# Editing a nanobody against a BRCT domain-containing protein

The target was a BRCT domain-containing protein from Enterococcus sp. HY326.

Target sequence: MDLINHYIVFTGTLTNFTRQQAHALVYSLNGKPQNTVTTQTTMLVIGVRSVNLLETDTPSKKIQKADILTASGQHIQYLSESQFLELIFDIFLSKQH

Starting nanobody, numbered sequentially rather than by an antibody scheme: QVQLQESGGGLVQAGGSLRLSCAVSGSNVTDLNIDWYRQAPGKQRELVASLFIDGTTVYADSVKGRFTITRDNAKNTVYLQMNSLKPEDTAVYYCHADDVSGGRRYRAADYWGQGTQVTVSS

In silico complex, binder last:
Amino acid sequence: MDLINHYIVFTGTLTNFTRQQAHALVYSLNGKPQNTVTTQTTMLVIGVRSVNLLETDTPSKKIQKADILTASGQHIQYLSESQFLELIFDIFLSKQH
Amino acid sequence: QVQLQESGGGLVQAGGSLRLSCAVSGSNVTDLNIDWYRQAPGKQRELVASLFIDGTTVYADSVKGRFTITRDNAKNTVYLQMNSLKPEDTAVYYCHADDVSGGRRYRAADYWGQGTQVTVSS
């Protein structure tokens, strides 16, 4: 189990990683981190600060672009930072053996 | 260094048509994802249409079938053809570009035009 065939975009600020660290982690697991949403994007990871609960009415352009592509039929998984961490944790557990 | 200049906005009657232009300088238009956003008074800026570097086009549901985004590589320009205009389409329209060639950077460089006003009278 790894991130092969996954094109992953990060938006907002992650509490557990710098953007550089998040991209390096994705590369290490055979995924492809992206700087912007494209027609290849498979996952959008939404950092806590980009979806600030006090400013929830201000969607980012990455979220809007993912939404328009999803409406056109592209399958994009939307993940919180904690859901991304769970995915990474599950991948590492699968490699224990 | 990438600059975007919008033109073509104005006043038009409901049911009419306008074509917006976004002239690109400082990069080839074929290296950019180009988007049109709009912002009506009191509303958030919303994505209207996207043209991806692979030629794929996508549209917000509110404009599907009425708006068409195209690219003229020789003129380094992107167009938004707006047909069957409604008063609800009244907004400032912004051209936006993401430079997808920047794989050596951890954040995409992005660029905005200054906007062009579209007003659709009933």

All structures and binding outcomes described here were computed, and none was measured.

## T56K

With T56K in CDR2, the binder was predicted to bind more readily. Lysine kept threonine's packing against target Thr39 and added a hydrogen bond to target Ser72, plausibly through its longer reach. Binder Asp54 also began to pack against Thr39. This candidate became the parent, the base for further edits.

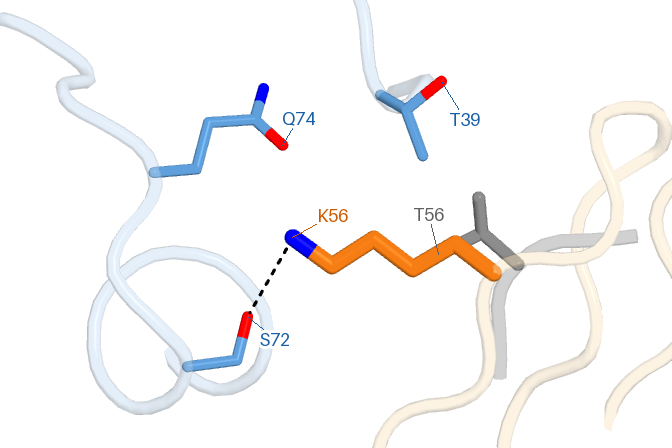
T56K, with the old side chain in gray, the new in orange, and target Thr39, Ser72 and Gln74 in blue. These views use one predicted model apiece and draw its polar contacts as dashes; a bond that most other predictions lack is treated as absent in the text.

## S50H and D98N

The candidate pairing S50H in CDR2 with D98N in CDR3 was modelled as looser than the parent. Ser50 had only grazed target Lys65, but Asp98 had formed a salt bridge with it and a hydrogen bond with target Thr36. The binder now docked differently, with His50 against target Asp67 and Tyr78, and Asn98 along target Ile76 to Tyr78. The lost charge may have contributed, although neither edit was tested alone.

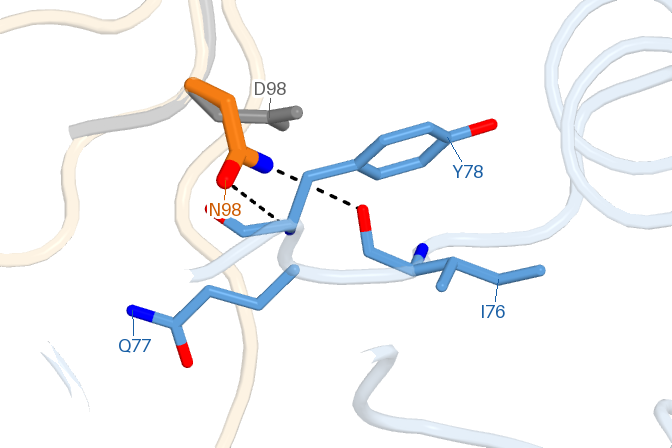
D98N near target Ile76, Gln77 and Tyr78, with the old binder laid onto the new pose.

## D54S

With D54S in CDR2, predicted binding fell sharply. Asp54 had hydrogen-bonded to target Thr39 and rested against it, whereas the candidate had no reliable bound arrangement. The shorter, neutral serine probably could not sustain that interaction.

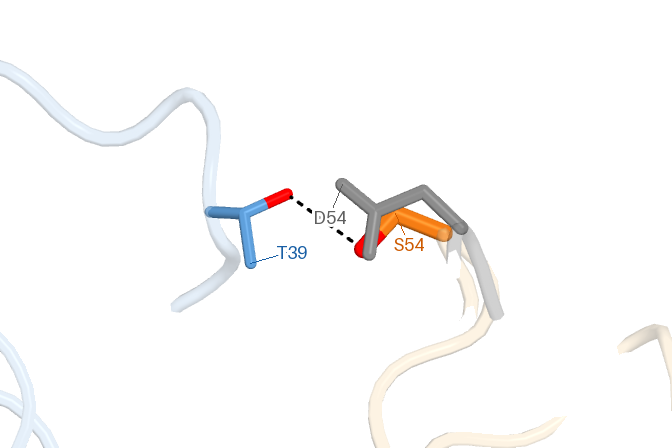
D54S beside target Thr39.

## S101R

S101R in CDR3 was expected to leave affinity about the same. Neither side chain made lasting contact with the target, and packing between binder Tyr37 and target Lys61 was lost without evident cost. The parent was retained.

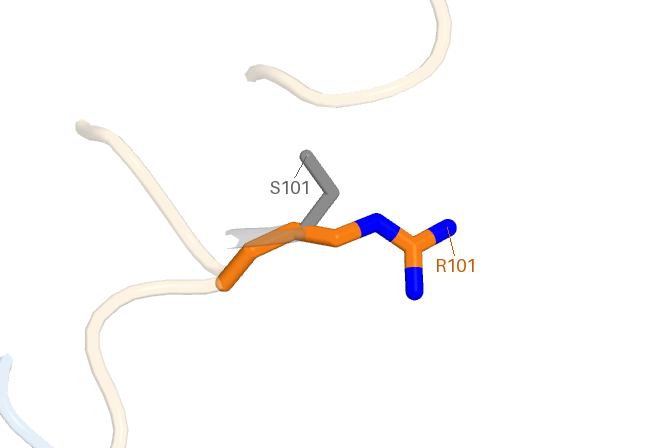
S101R, with no target residue close enough to draw.

## V100M and G103R

Predicted binding went up with the CDR3 edits V100M and G103R. The parent's Val100 only brushed target Thr36, whereas the longer methionine packed against it. Position 103 had no steady contact before or after. The packing offered a plausible explanation, but the two effects were not separated. Both edits were carried forward.

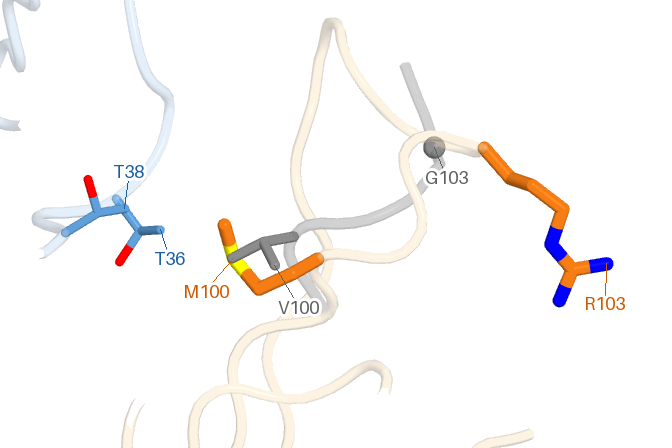
V100M and G103R, shown with target Thr36 and Thr38.

## F52M and Y106F

Carrying F52M in CDR2 and Y106F in CDR3, the binder was predicted to bind far less readily. Phe52 had nestled among target Thr38, Thr39, Lys65 and Leu69, while Tyr106 in this parent merely skimmed target Asn35. The candidate could not be placed with confidence. Losing the well-packed ring was a likely cause, though either edit could have contributed.

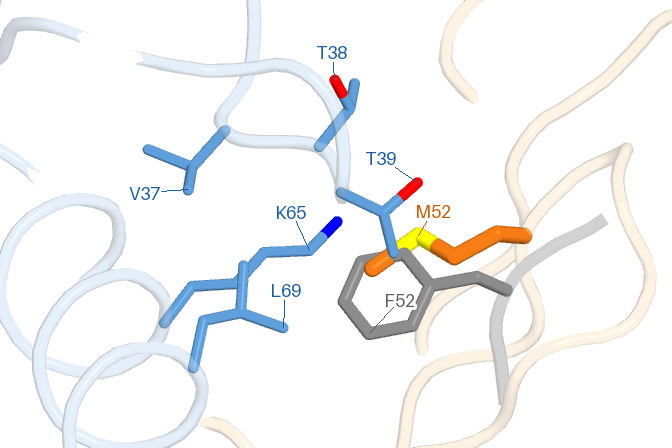
F52M among target Val37, Thr38, Thr39, Lys65 and Leu69.

## Y59R and M100K

Y59R in CDR2 with M100K in CDR3 was modelled as much looser than the parent. Position 59 still grazed target Ile68, and Lys100 still lay against target Thr36, but binder Arg45 lost its backbone hydrogen bond to target Gln64. These changes hardly explained so large a drop. Added positive charge may have suited this lysine-rich target surface poorly.

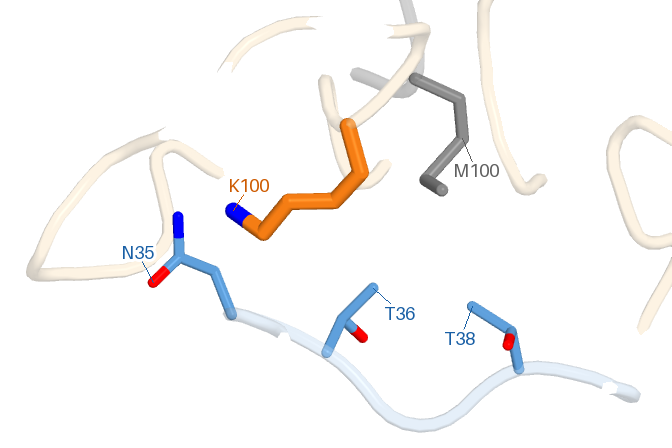
M100K near target Asn35, Thr36 and Thr38.

## R107E

With R107E in CDR3, predicted binding rose. Arginine had made only glancing contact with target Asn35, whereas glutamate formed salt bridges with target Arg19 and Lys62, suggesting a gain from complementary charge.

The loop's other contacts shifted too. Binder Tyr106 packed against target Arg19, Ala108 made a backbone-to-backbone hydrogen bond with target Asn35, and a second backbone bond to Asn35 passed from binder Arg105 to Arg104. This candidate became the parent.

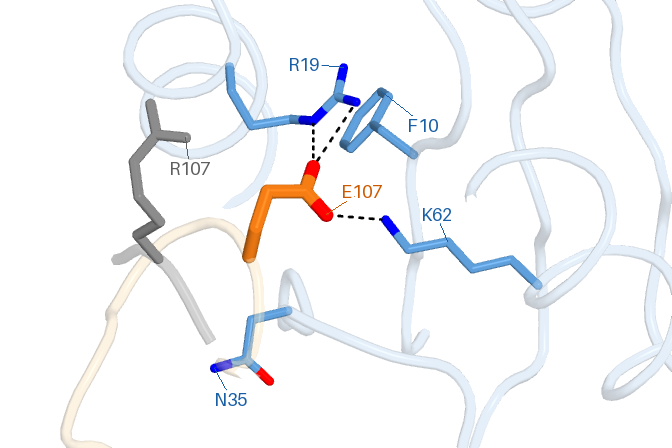
R107E near target Phe10, Arg19, Asn35 and Lys62, with the old binder laid onto the new pose.

## V58F

V58F in CDR2 was expected to lower affinity greatly. Valine had fitted against Ile68 and Ser72 on a target helix, and with phenylalanine no convincing complex emerged. The ring was probably too bulky for that space.

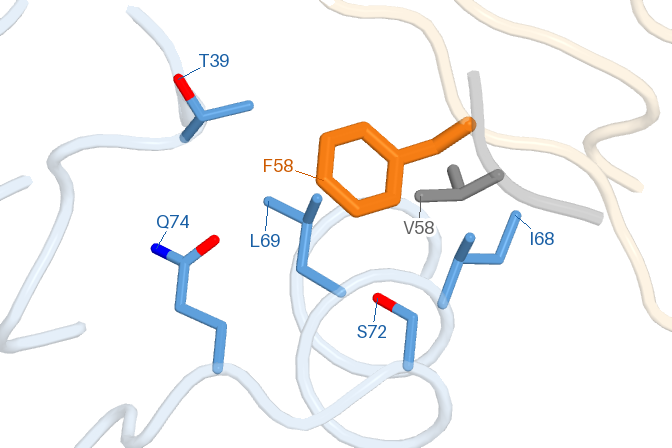
V58F near target Thr39, Ile68, Leu69, Ser72 and Gln74.

## F52Y

Computed binding went down with F52Y in CDR2. Tyrosine met target Thr38, Thr39, Lys65 and Leu69 just as phenylalanine had, so the contacts did not explain the loss. Burying its hydroxyl without a hydrogen-bond partner was one possible cost.

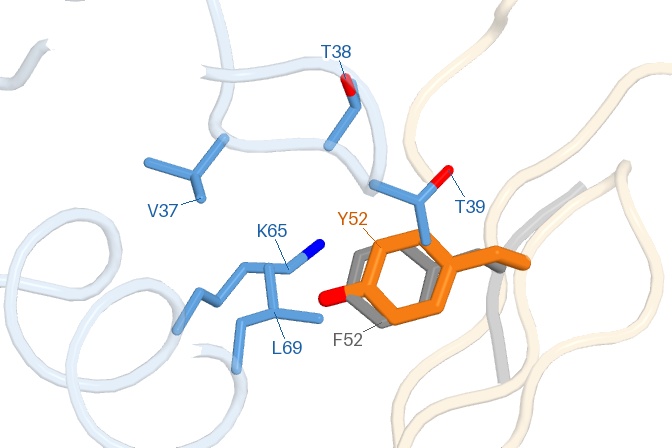
F52Y among target Val37, Thr38, Thr39, Lys65 and Leu69.

## R104Q

After R104Q in CDR3, the binder was predicted to bind about as before. The hydrogen bond to target Asn35 persisted, as suited a contact made through the backbone. The edit was not kept.

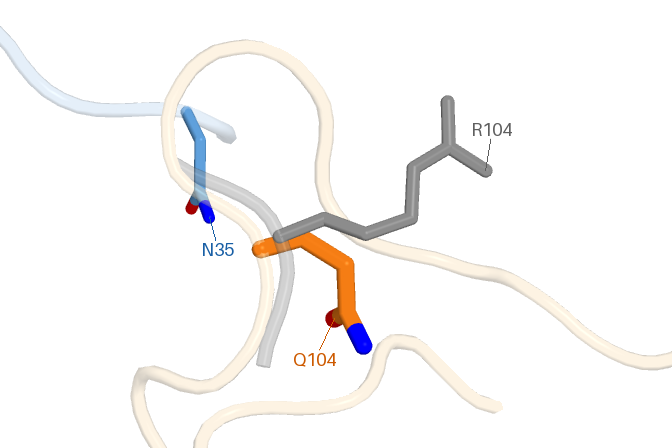
R104Q beside target Asn35.

## V58E and D98L

The candidate combining V58E in CDR2 with D98L in CDR3 was modelled as far looser than the parent, with no dependable docking. Glutamate put a charge where valine had met target Ile68 and Ser72. Leucine could supply neither aspartate's salt bridge to target Lys65 nor its hydrogen bond to target Thr36. Either mismatch might have been responsible.

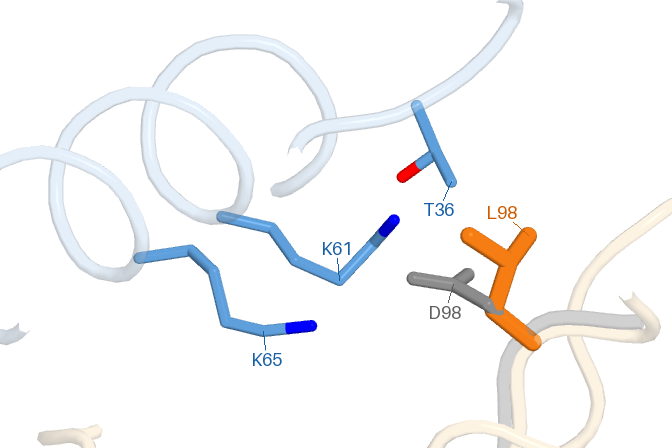
D98L near target Thr36, Lys61 and Lys65, with the candidate laid onto the parent's pose.

## M100T

With M100T in CDR3, predicted binding fell. Methionine had packed against target Thr36, which threonine scarcely reached. Like the earlier valine, this branched side chain seemed too short.

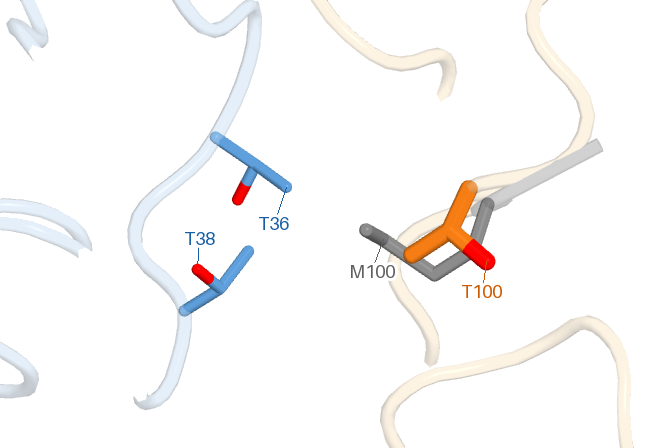
M100T near target Thr36 and Thr38.

## A108N

A108N in CDR3 was expected to lower affinity. Alanine had sat against target Asn35 and Thr36 and bonded to the Asn35 backbone, whereas asparagine only brushed target Asn35 and Lys62. Binder Glu107 gained packing against target Arg19, but binder Arg104 lost its bond to Asn35, and Tyr106 its packing against target Arg19 and Gln20. The larger side chain may have displaced the loop.

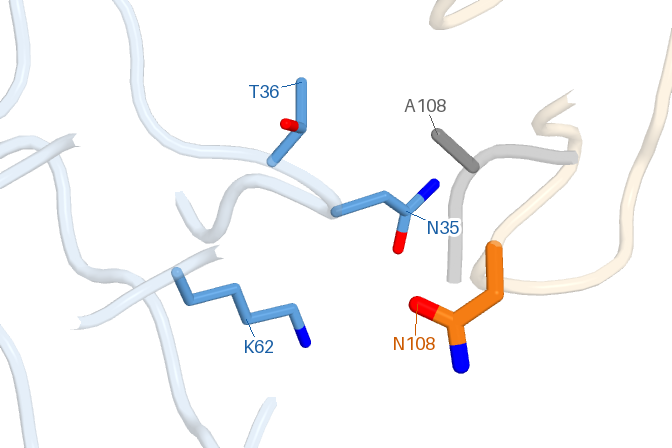
A108N near target Asn35, Thr36 and Lys62.

## E107D

Computed binding went down with E107D in CDR3. Aspartate kept the charge but lost the salt bridges to target Arg19 and Lys62, only grazing target Asn35. Binder Tyr106 no longer packed against Arg19, and Ala108 lost its backbone bond to Asn35 and its packing against target Thr36. Glutamate's extra methylene apparently supplied the necessary reach.

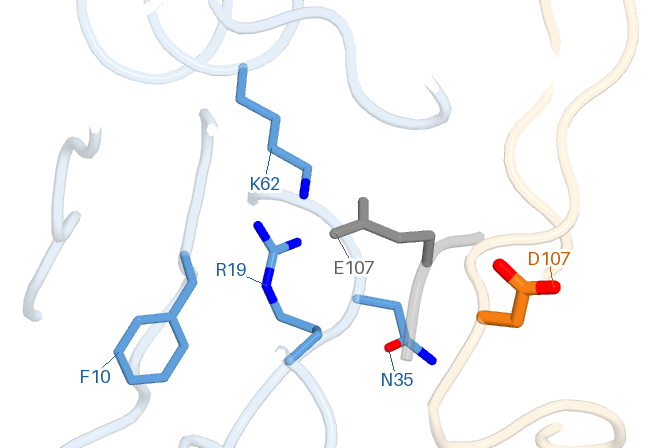
E107D near target Phe10, Arg19, Asn35 and Lys62.

## D35H

With D35H in CDR1, the binder was predicted to bind far less readily. Binder Asp35 had formed a salt bridge with target Lys65, and the candidate found no well-defined position. Histidine, larger and mostly neutral, was presumably a poor partner for that lysine.

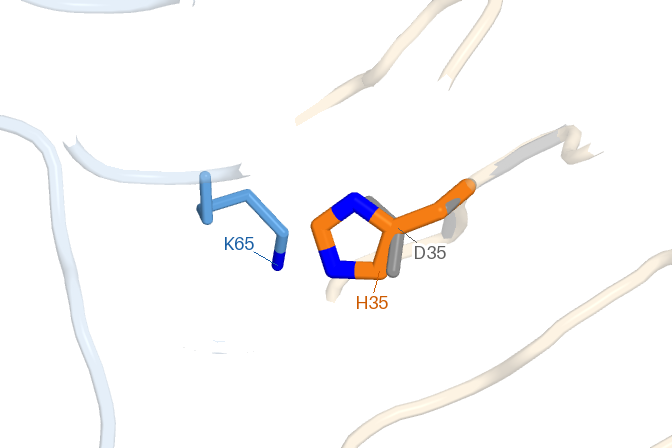
D35H beside target Lys65, with the candidate laid onto the parent's pose.

## F52G

The CDR2 edit F52G was modelled as much looser than the parent. Glycine left no side chain to fill the space among target Thr38, Thr39, Lys65 and Leu69, which probably explained the absence of a credible complex.

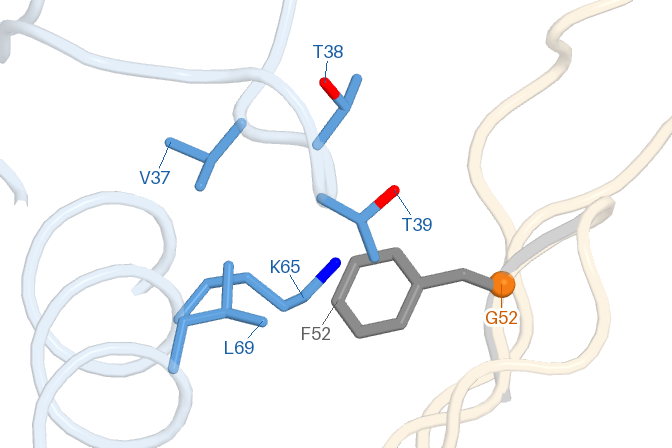
F52G near target Val37, Thr38, Thr39, Lys65 and Leu69, with the candidate laid onto the parent's pose.

## A108L

With A108L in CDR3, predicted binding fell. Leucine still packed against target Asn35 and Thr36, but the backbone bonds from binder positions 104 and 108 to Asn35 disappeared, as did Tyr106's packing against target Arg19 and His23. Binder Lys56 regained its bond to target Ser72, absent in the parent, without offsetting the loss. As with asparagine, extra bulk appeared to unseat the loop.

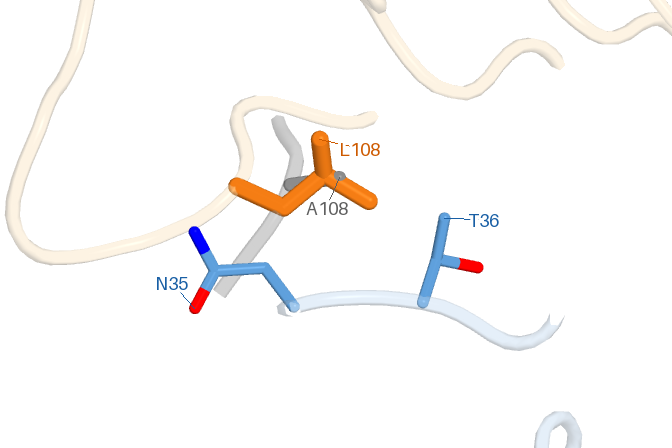
A108L near target Asn35 and Thr36.

## The design with T56K, V100M, G103R and R107E

The best design carried these four edits. It was predicted to bind far better than the starting nanobody, with a confidently modelled interface.

Final sequence: QVQLQESGGGLVQAGGSLRLSCAVSGSNVTDLNIDWYRQAPGKQRELVASLFIDGKTVYADSVKGRFTITRDNAKNTVYLQMNSLKPEDTAVYYCHADDMSGRRRYEAADYWGQGTQVTVSS

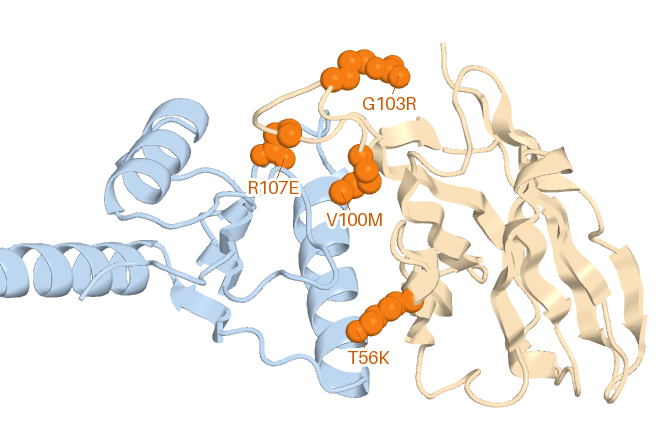
The final complex, with the target in pale blue, the binder in pale orange and the edited side chains as orange spheres.

## What this target wants from a binder

The predictions favored acidic binder residues facing the target's positive charges: Asp35 and Asp98 at Lys65, and a glutamate at 107, long enough to reach Arg19 and Lys62. Binder Asp110 paired with target Lys61 but, like the framework contacts, was never edited.

In CDR2, they favored phenylalanine at 52, aspartate at 54, lysine at 56 and a compact valine at 58. In CDR3, the preferred design had methionine at 100 against target Thr36 and a small alanine at 108, where the backbone lay close to target Asn35. Binder positions 101 and 104 tolerated the edits tried.

The predictions weighed against removing the interface acids, altering the ring at 52, shortening the side chains at 100 or 107, and adding bulk at 58 or 108.